User: How can a nanobody grip a surface made mostly of loops, where aromatic rings lie among charged side chains and exposed backbone? The target is a thioredoxin family protein from Paracoccaceae.

Target sequence: MTWHSYAEGLERAQVEGKPIYMLVHATWCPTCRAFRSVFFERRVEALSQKLIFVLVDRDQEPEISQAYAPDGDYVPRSMILSPEGVLQGALNSERSDYRYFLPVENPGPLIGLLQRALEIRI

Starting nanobody: QLQLVESGGGLVQAGGSLRLSCTASGSTYLMGWFRQGPGKEREFVAVISRSGDRTYYVDSVKGRFTISRDNAKNTLYLQMNSLKSEDTAVYYCAASLHWYPILLYWGKGTRVTVSS

Expert: It has to cover the rings closely without leaving polar groups buried and unpaired. In the starting model, binder Leu30, Phe34, Phe44, Val47, Tyr56, Ile102 and Leu104 gather around target Trp28. The binder's CDR3 loop also reaches target Pro30, Thr31, Tyr74, Val75, Tyr98 and Phe101. Numbering runs sequentially along each chain and follows no antibody scheme.

All structures and effects here are computed rather than measured, with each effect drawn from a comparison of predicted interfaces.

User: What does Pro101→Ile do in the binder?

Expert: Binder Pro101 rests against three target rings, Tyr74, Tyr98 and Phe101. The predicted effect of replacing it is large and positive, and this candidate becomes the best design so far.

Isoleucine meets the same three rings. Nearby, binder Ile102 gains contact with target Val75, and the backbone hydrogen bond to target Thr31 passes from binder Trp99 to Tyr100. Isoleucine may fill the aromatic patch better while letting the loop settle differently.

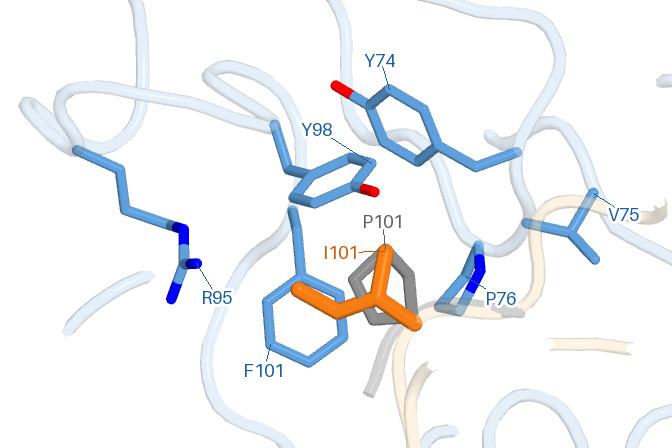
Pro101→Ile is shown near target Tyr74, Tyr98 and Phe101, with the old side chain gray, the new one orange and target residues blue. The close-ups each come from a single predicted structure, whose polar contacts are dashed; only those that persist from model to model count as bonds in the text.

User: With Ile101 in place, what about Ile102→Phe?

Expert: Binder Ile102 touches target Trp28, Cys29 and Val75, and its backbone forms a hydrogen bond with that of Val75. The candidate scores far below the best design so far, so isoleucine stays.

No reliable bound arrangement emerges, which leaves the new contacts unknown. A plausible reading is that the ring is too bulky for a spot where the two backbones must approach closely.

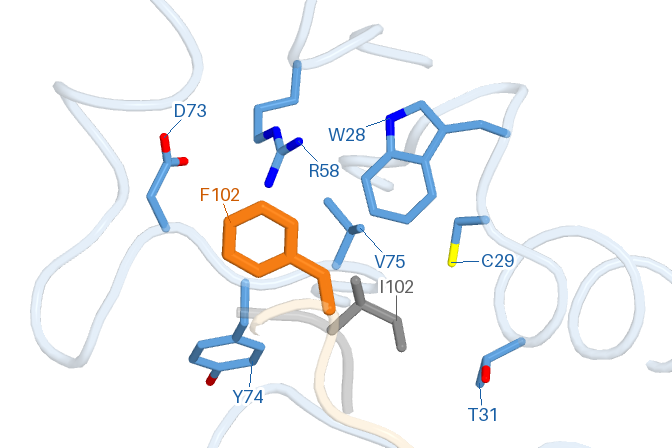
Ile102→Phe is shown with target Trp28, Cys29, Tyr74 and Val75.

User: How does Tyr56→Phe fare?

Expert: In the best design so far, binder Tyr56 only grazes target Trp28 and Arg33. Predicted binding is about the same after the substitution, and tyrosine is kept.

Phenylalanine lies more fully against both target residues, but to no evident advantage. The tyrosine hydroxyl seems to contribute little.

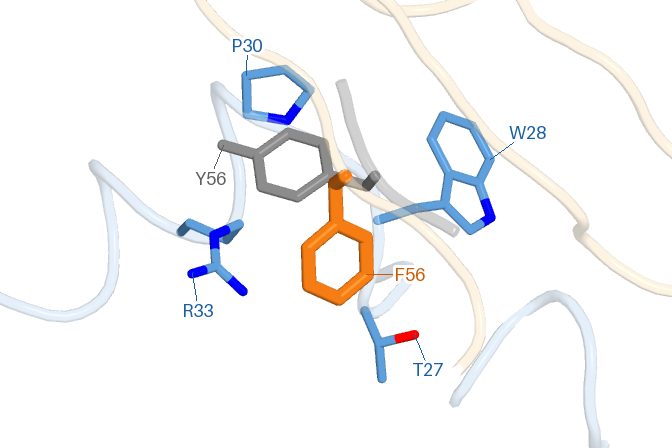
Tyr56→Phe appears beside target Trp28, Pro30 and Arg33.

User: And Leu103→Phe?

Expert: Binder Leu103 lies against target Asp73 and Tyr74. Predicted binding is far weaker with phenylalanine, and the substitution is dropped.

The variant cannot be placed on the target with confidence. Aromatic rings can stack favorably, but that takes room and a suitable angle, which this position may not offer.

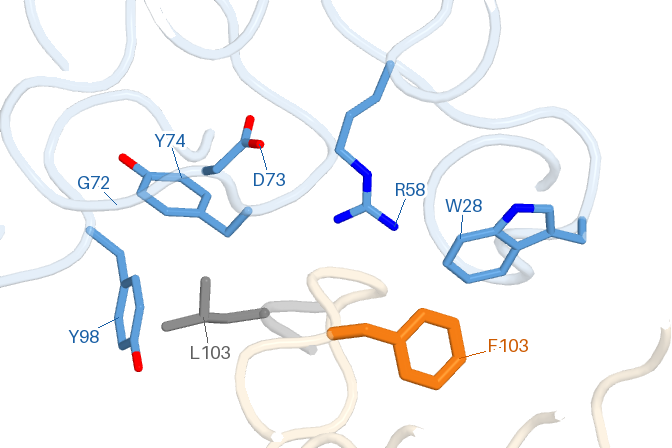
Leu103→Phe is laid onto the earlier design's pose, near target Asp73, Tyr74 and Tyr98.

User: What happens with Tyr56→Asp?

Expert: This replaces the binder ring that brushes target Trp28 and Arg33 with a short acid. The predicted effect is strongly negative, so Tyr56 remains.

The modelled complex is too uncertain to show whether aspartate reaches the arginine. Since phenylalanine is tolerated, the position may need a ring's nonpolar cover, or it may be a costly place to strip water from a charge.

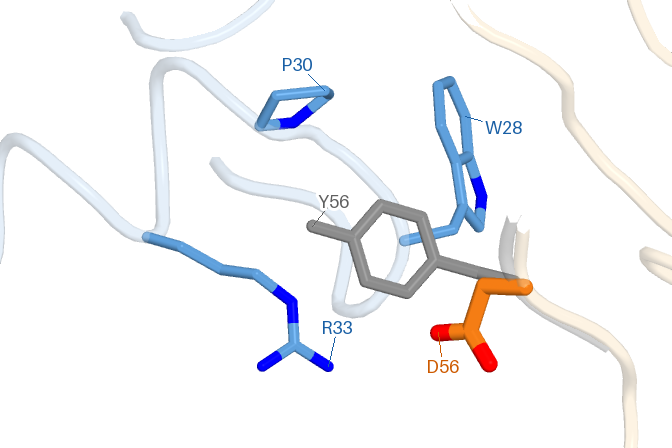
Tyr56→Asp is overlaid on the earlier design's pose, with target Trp28, Pro30 and Arg33.

User: What does Ile101→Leu give?

Expert: Binder Ile101 sits against target Tyr74, Tyr98 and Phe101. Its isomer scores far below it and is not carried forward.

Leucine still reaches all three rings, although binder Leu103 loses contact with target Asp73. That small change hardly explains so large a drop. Isoleucine branches at the beta carbon, next to the backbone, and leucine one carbon farther out, so the difference may lie in fit or loop shape.

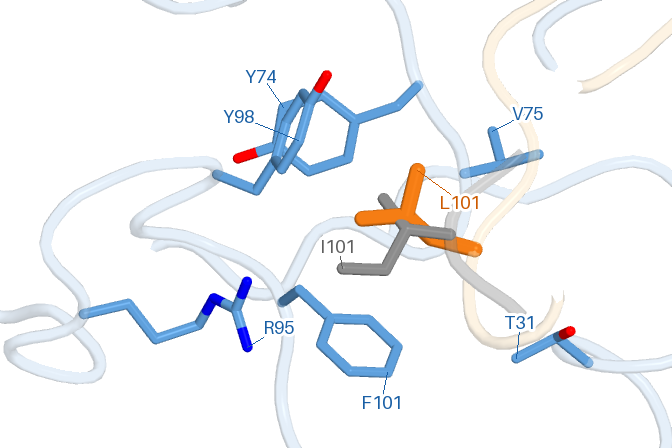
Ile101→Leu is drawn among target Tyr74, Tyr98 and Phe101.

User: How about Leu103→Val?

Expert: This shortens the binder side chain that meets target Asp73 and Tyr74. Predicted binding is weaker, and leucine is retained.

Valine keeps target Tyr74 and picks up Tyr98, but no longer touches Asp73. The new contact apparently does not make up for leucine's longer reach.

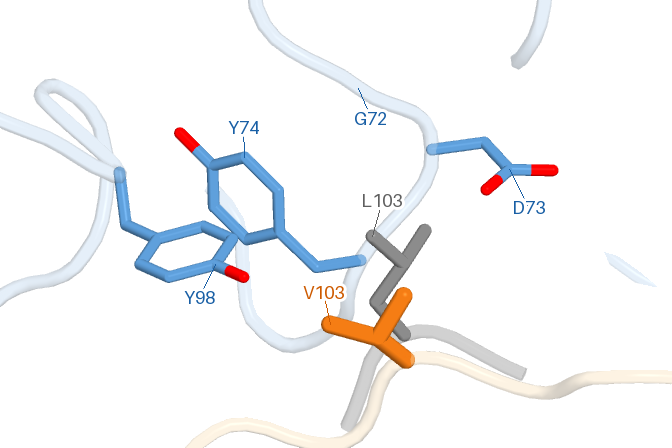
Leu103→Val is shown alongside target Asp73, Tyr74 and Tyr98.

User: What if a side chain is removed altogether, as in Tyr100→Gly?

Expert: Binder Tyr100 leans on target Phe101 and makes a backbone hydrogen bond to target Thr31. The candidate scores about level with the best design so far, which stays as it is.

Glycine gives up the ring contact and preserves the hydrogen bond, which needs no side chain. This suggests that the tyrosine ring brings little net benefit.

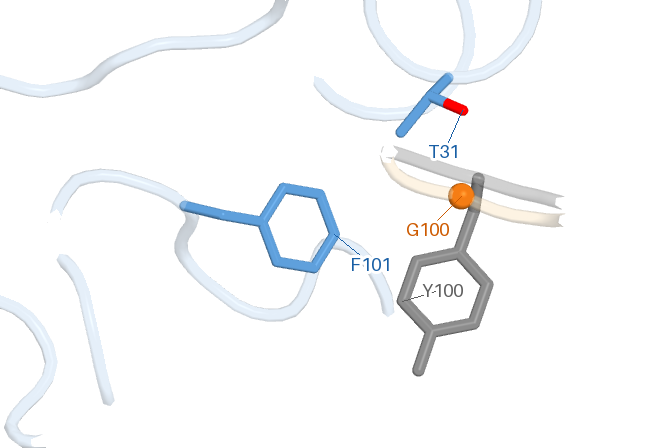
Tyr100→Gly appears with target Thr31 and Phe101.

User: And Tyr100→Glu at the same position?

Expert: The comparison is again with tyrosine, which contacts target Phe101 and bonds through its backbone to Thr31. The predicted effect is positive, and Glu100 joins Ile101 in the best design so far.

Glutamate makes the same contacts, so they do not explain the gain. Its methylene groups may supply enough contact with the target ring while its charged tip stays in water.

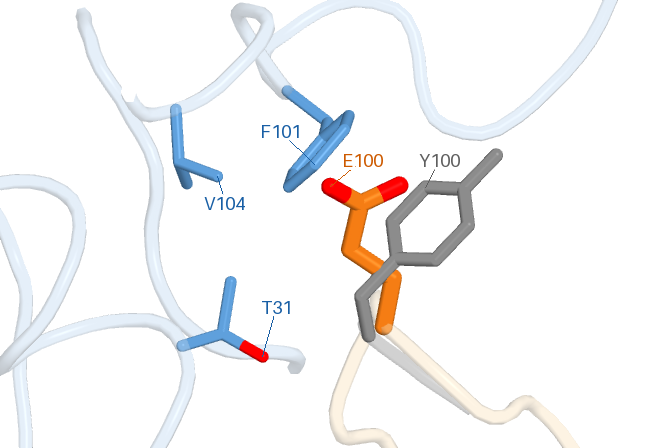
Tyr100→Glu is drawn near target Thr31, Phe101 and Val104.

User: On that background, what does Leu103→Thr do?

Expert: Binder Leu103 still spans target Asp73 and Tyr74. The threonine candidate scores below the best design so far and is set aside.

Only the contact with target Tyr74 survives. Threonine is close to valine in shape, and both lose target Asp73, so short reach is a likelier shared cause than polarity.

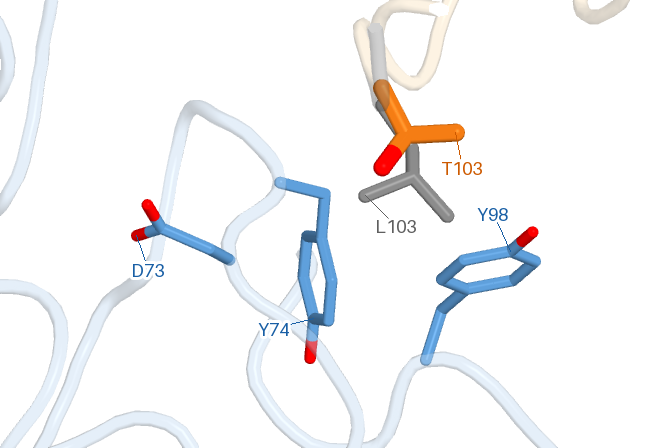
Leu103→Thr is shown next to target Asp73, Tyr74 and Tyr98.

User: What is the result of Ile101→Asn?

Expert: This puts an amide where binder Ile101 meets target Tyr74, Tyr98 and Phe101. Predicted binding becomes much weaker, so isoleucine stays.

Asparagine retains target Tyr98 and Phe101 but loses Tyr74, and binder Ile102 stops packing against target Val75. An amide gives up hydrogen bonds to water when it is covered, and these rings probably offer little in return.

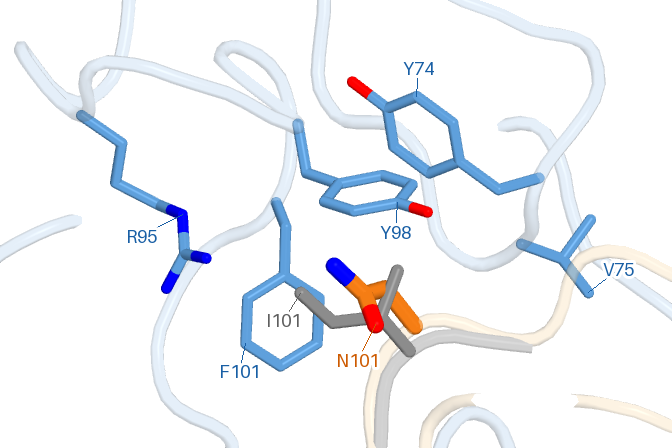
Ile101→Asn is pictured with target Tyr74, Val75, Tyr98 and Phe101.

User: Outside CDR3, what about Leu30→Asn?

Expert: Binder Leu30, in the CDR1 region, covers target Trp28 and Pro30. The substitution has a large negative predicted effect and is not kept.

Asparagine loses the tryptophan and only skims the proline. Both present nonpolar ring surfaces, which likely suit leucine's hydrocarbon much better than an amide of similar outline.

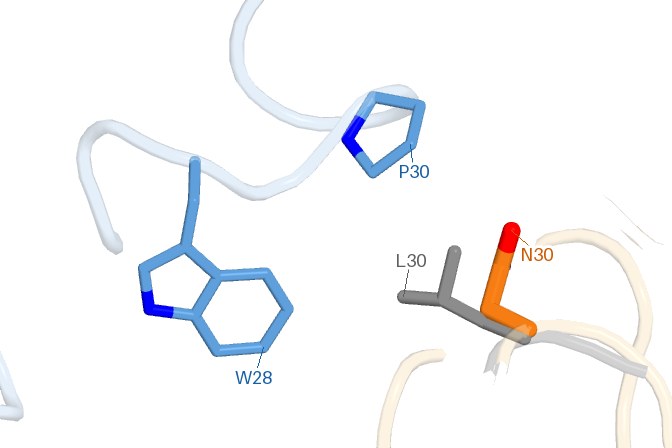
Leu30→Asn is shown beside target Trp28 and Pro30.

User: How does Ile101→Val compare?

Expert: It trims one carbon from the binder side chain facing target Tyr74, Tyr98 and Phe101. The predicted effect is roughly neutral, and Ile101 remains.

Valine touches all three rings. It shares isoleucine's nonpolar, beta-branched shape, which proline, leucine and asparagine lack, so that shape seems more important here than exact size.

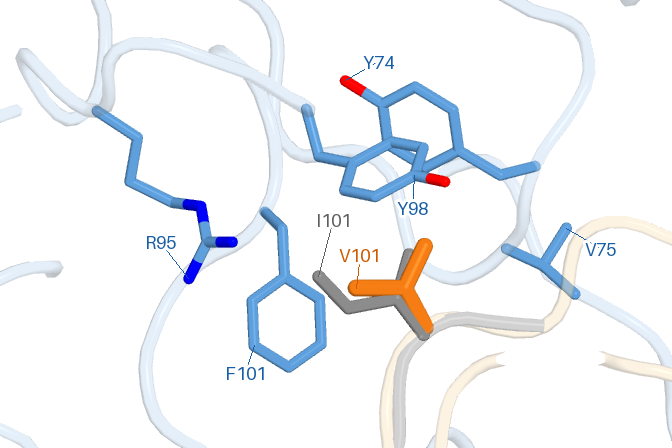
Ile101→Val appears among target Tyr74, Tyr98 and Phe101.

User: What does Glu100→Phe do?

Expert: Binder Glu100 touches target Phe101 and holds the backbone hydrogen bond to Thr31. Phenylalanine scores below it, so glutamate is kept.

Both interactions persist, while binder Leu103 loses contact with target Asp73. Taken with the tyrosine result, this suggests that an aromatic ring is a less suitable occupant of this position.

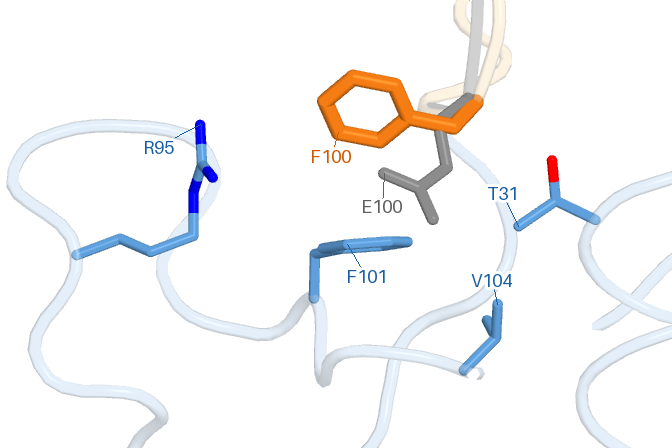
Glu100→Phe is drawn with target Thr31, Arg95, Phe101 and Val104.

User: And Glu100→Ile?

Expert: This removes the charge from the binder residue contacting target Thr31 and Phe101. Predicted binding is essentially unchanged, and Glu100 stays.

Isoleucine keeps the backbone hydrogen bond and nestles against target Thr31, Phe101 and Val104. A negative charge therefore appears unnecessary, though the added packing may be offsetting whatever glutamate provides.

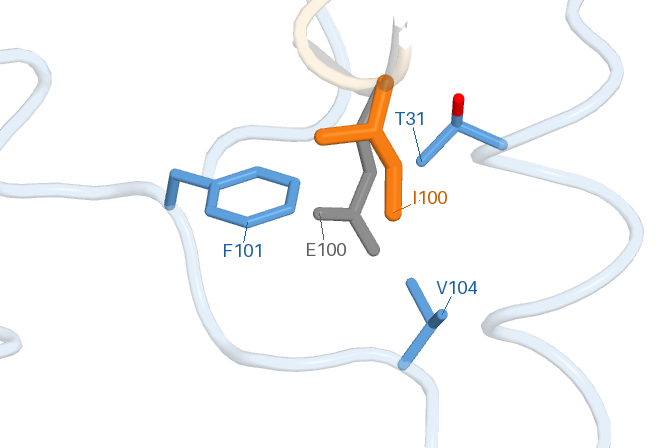
Glu100→Ile is shown near target Thr31, Phe101 and Val104.

User: What about reversing a charge with Arg54→Glu?

Expert: Binder Arg54, in CDR2, makes only glancing contact with target Pro30. This candidate scores above the best design so far and takes its place, carrying Glu54 forward with Glu100 and Ile101.

Glutamate has no persistent contact with the target, so direct contacts do not account for the improvement. Longer-range electrostatics or an effect on the binder's own loop could be responsible.

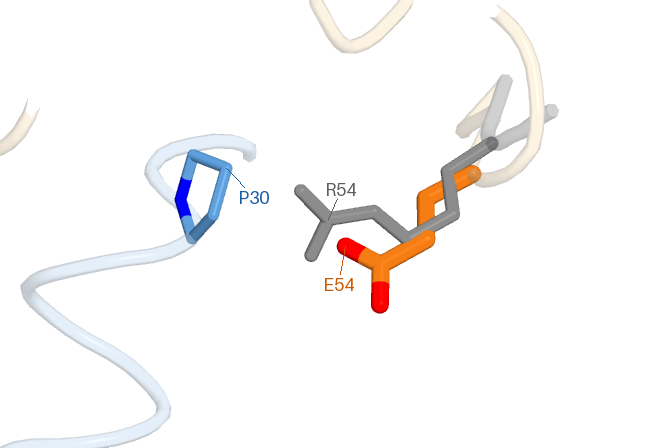
Arg54→Glu is pictured with target Pro30.

User: What happens with Val47→Ala?

Expert: Binder Val47 is one of the framework residues around target Trp28. The predicted effect is negative, and valine is retained.

Alanine makes no lasting contact with the target. Removing two methyl groups probably leaves a gap in the nonpolar wall around the tryptophan.

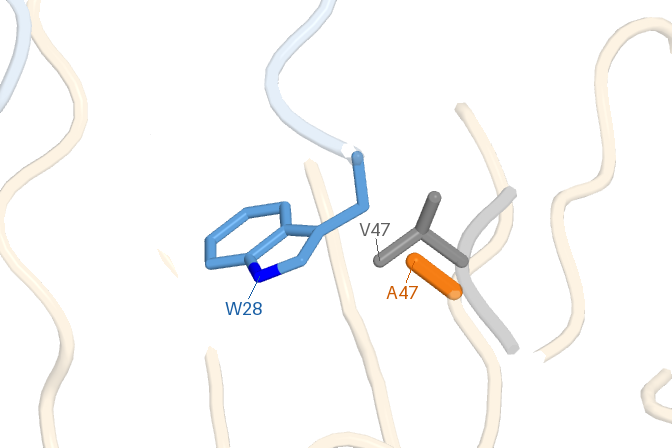
Val47→Ala appears next to target Trp28.

User: How does Glu100→Phe behave now that Glu54 is present?

Expert: Binder Glu100 still lies against target Phe101, with its backbone bonded to Thr31. Predicted binding is again weaker with phenylalanine, so glutamate remains.

Phenylalanine preserves both interactions, and this time nothing is lost elsewhere. The earlier loss of the target Asp73 contact is thus unlikely to be the whole explanation, and the contacts leave the cause open.

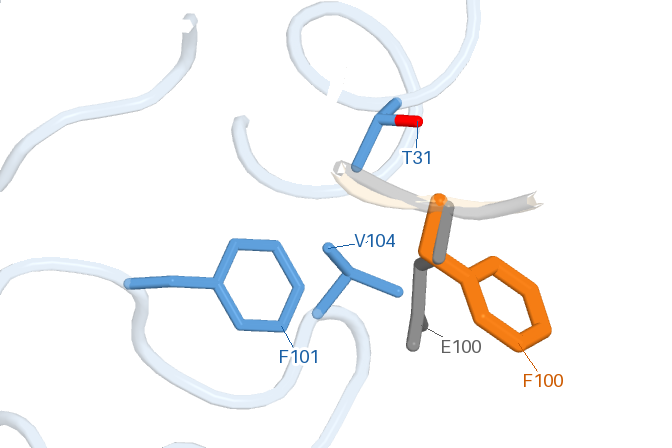
Glu100→Phe is shown alongside target Thr31, Phe101 and Val104.

User: And Ile101→Leu with Glu54 present?

Expert: Binder Ile101 continues to meet target Tyr74, Tyr98 and Phe101. The leucine candidate scores below the best design so far and is not adopted, though the drop is smaller than before.

Leucine keeps the three rings, and binder His98 gains a hydrogen bond and packing with target Tyr98. However, packing is lost between binder Ile102 and target Val75, and between binder Leu103 and target Asp73. Moving the branch point seems to unsettle the neighboring residues.

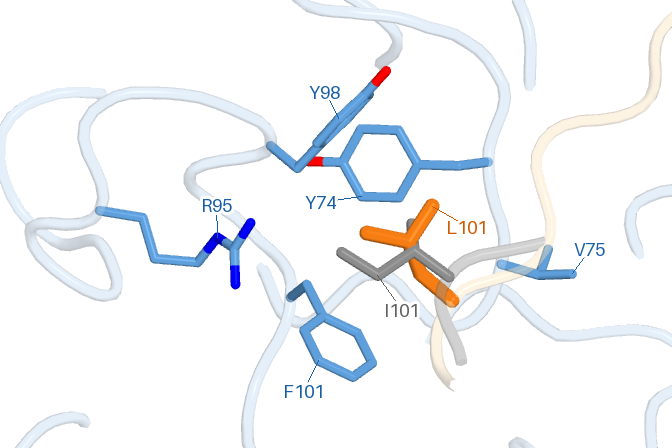
Ile101→Leu is drawn with target Tyr74, Val75, Tyr98 and Phe101.

User: Which design ranks highest overall?

Expert: It is the one carrying Arg54→Glu/Tyr100→Glu/Pro101→Ile. It scores far above the starting design, and its interface is predicted with confidence.

Final sequence: QLQLVESGGGLVQAGGSLRLSCTASGSTYLMGWFRQGPGKEREFVAVISRSGDETYYVDSVKGRFTISRDNAKNTLYLQMNSLKSEDTAVYYCAASLHWEIILLYWGKGTRVTVSS

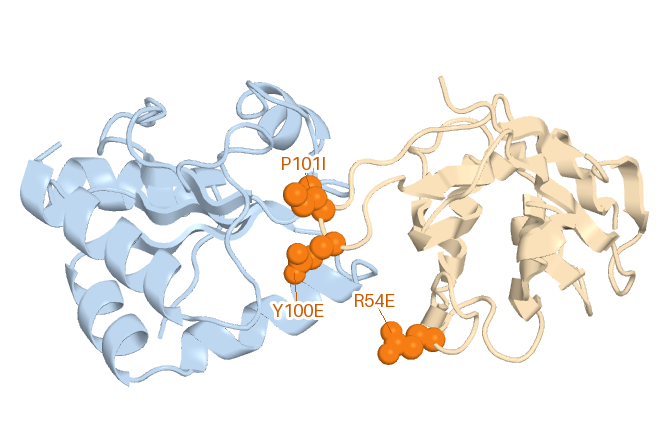
The whole final complex is shown with the target pale blue, the binder pale orange and the side chains from Arg54→Glu/Tyr100→Glu/Pro101→Ile as orange spheres.

User: What does this target want from a binder?

Expert: The predictions favor closely fitted nonpolar cover for two aromatic features. The first is target Trp28, enclosed by binder Leu30, Phe34, Phe44, Val47, Ile102 and Leu104. The substitutions support keeping leucine at 30, valine at 47 and isoleucine at 102, whose backbone also pairs with target Val75. The case for the other three rests on modelled contacts alone.

The second is the patch formed by target Tyr74, Tyr98 and Phe101, where the predictions prefer a nonpolar, beta-branched residue, isoleucine or valine, at binder position 101. Next to it, binder Leu103 has the reach to meet both target Asp73 and Tyr74.

Other binder positions allow more choice. Position 100 keeps its backbone hydrogen bond to target Thr31 with every replacement tried, and does best with glutamate or isoleucine. Position 56 accepts tyrosine or phenylalanine, and position 54 favors glutamate over arginine without needing a direct contact.

In the binder, the predictions argue against aromatic rings at 100, 102 and 103, shorter side chains at 47 and 103, asparagine at 30 and 101, aspartate at 56, and proline or leucine at 101. At the center of this interface, they favor side chains that are nonpolar and also matched to the site in length and branching.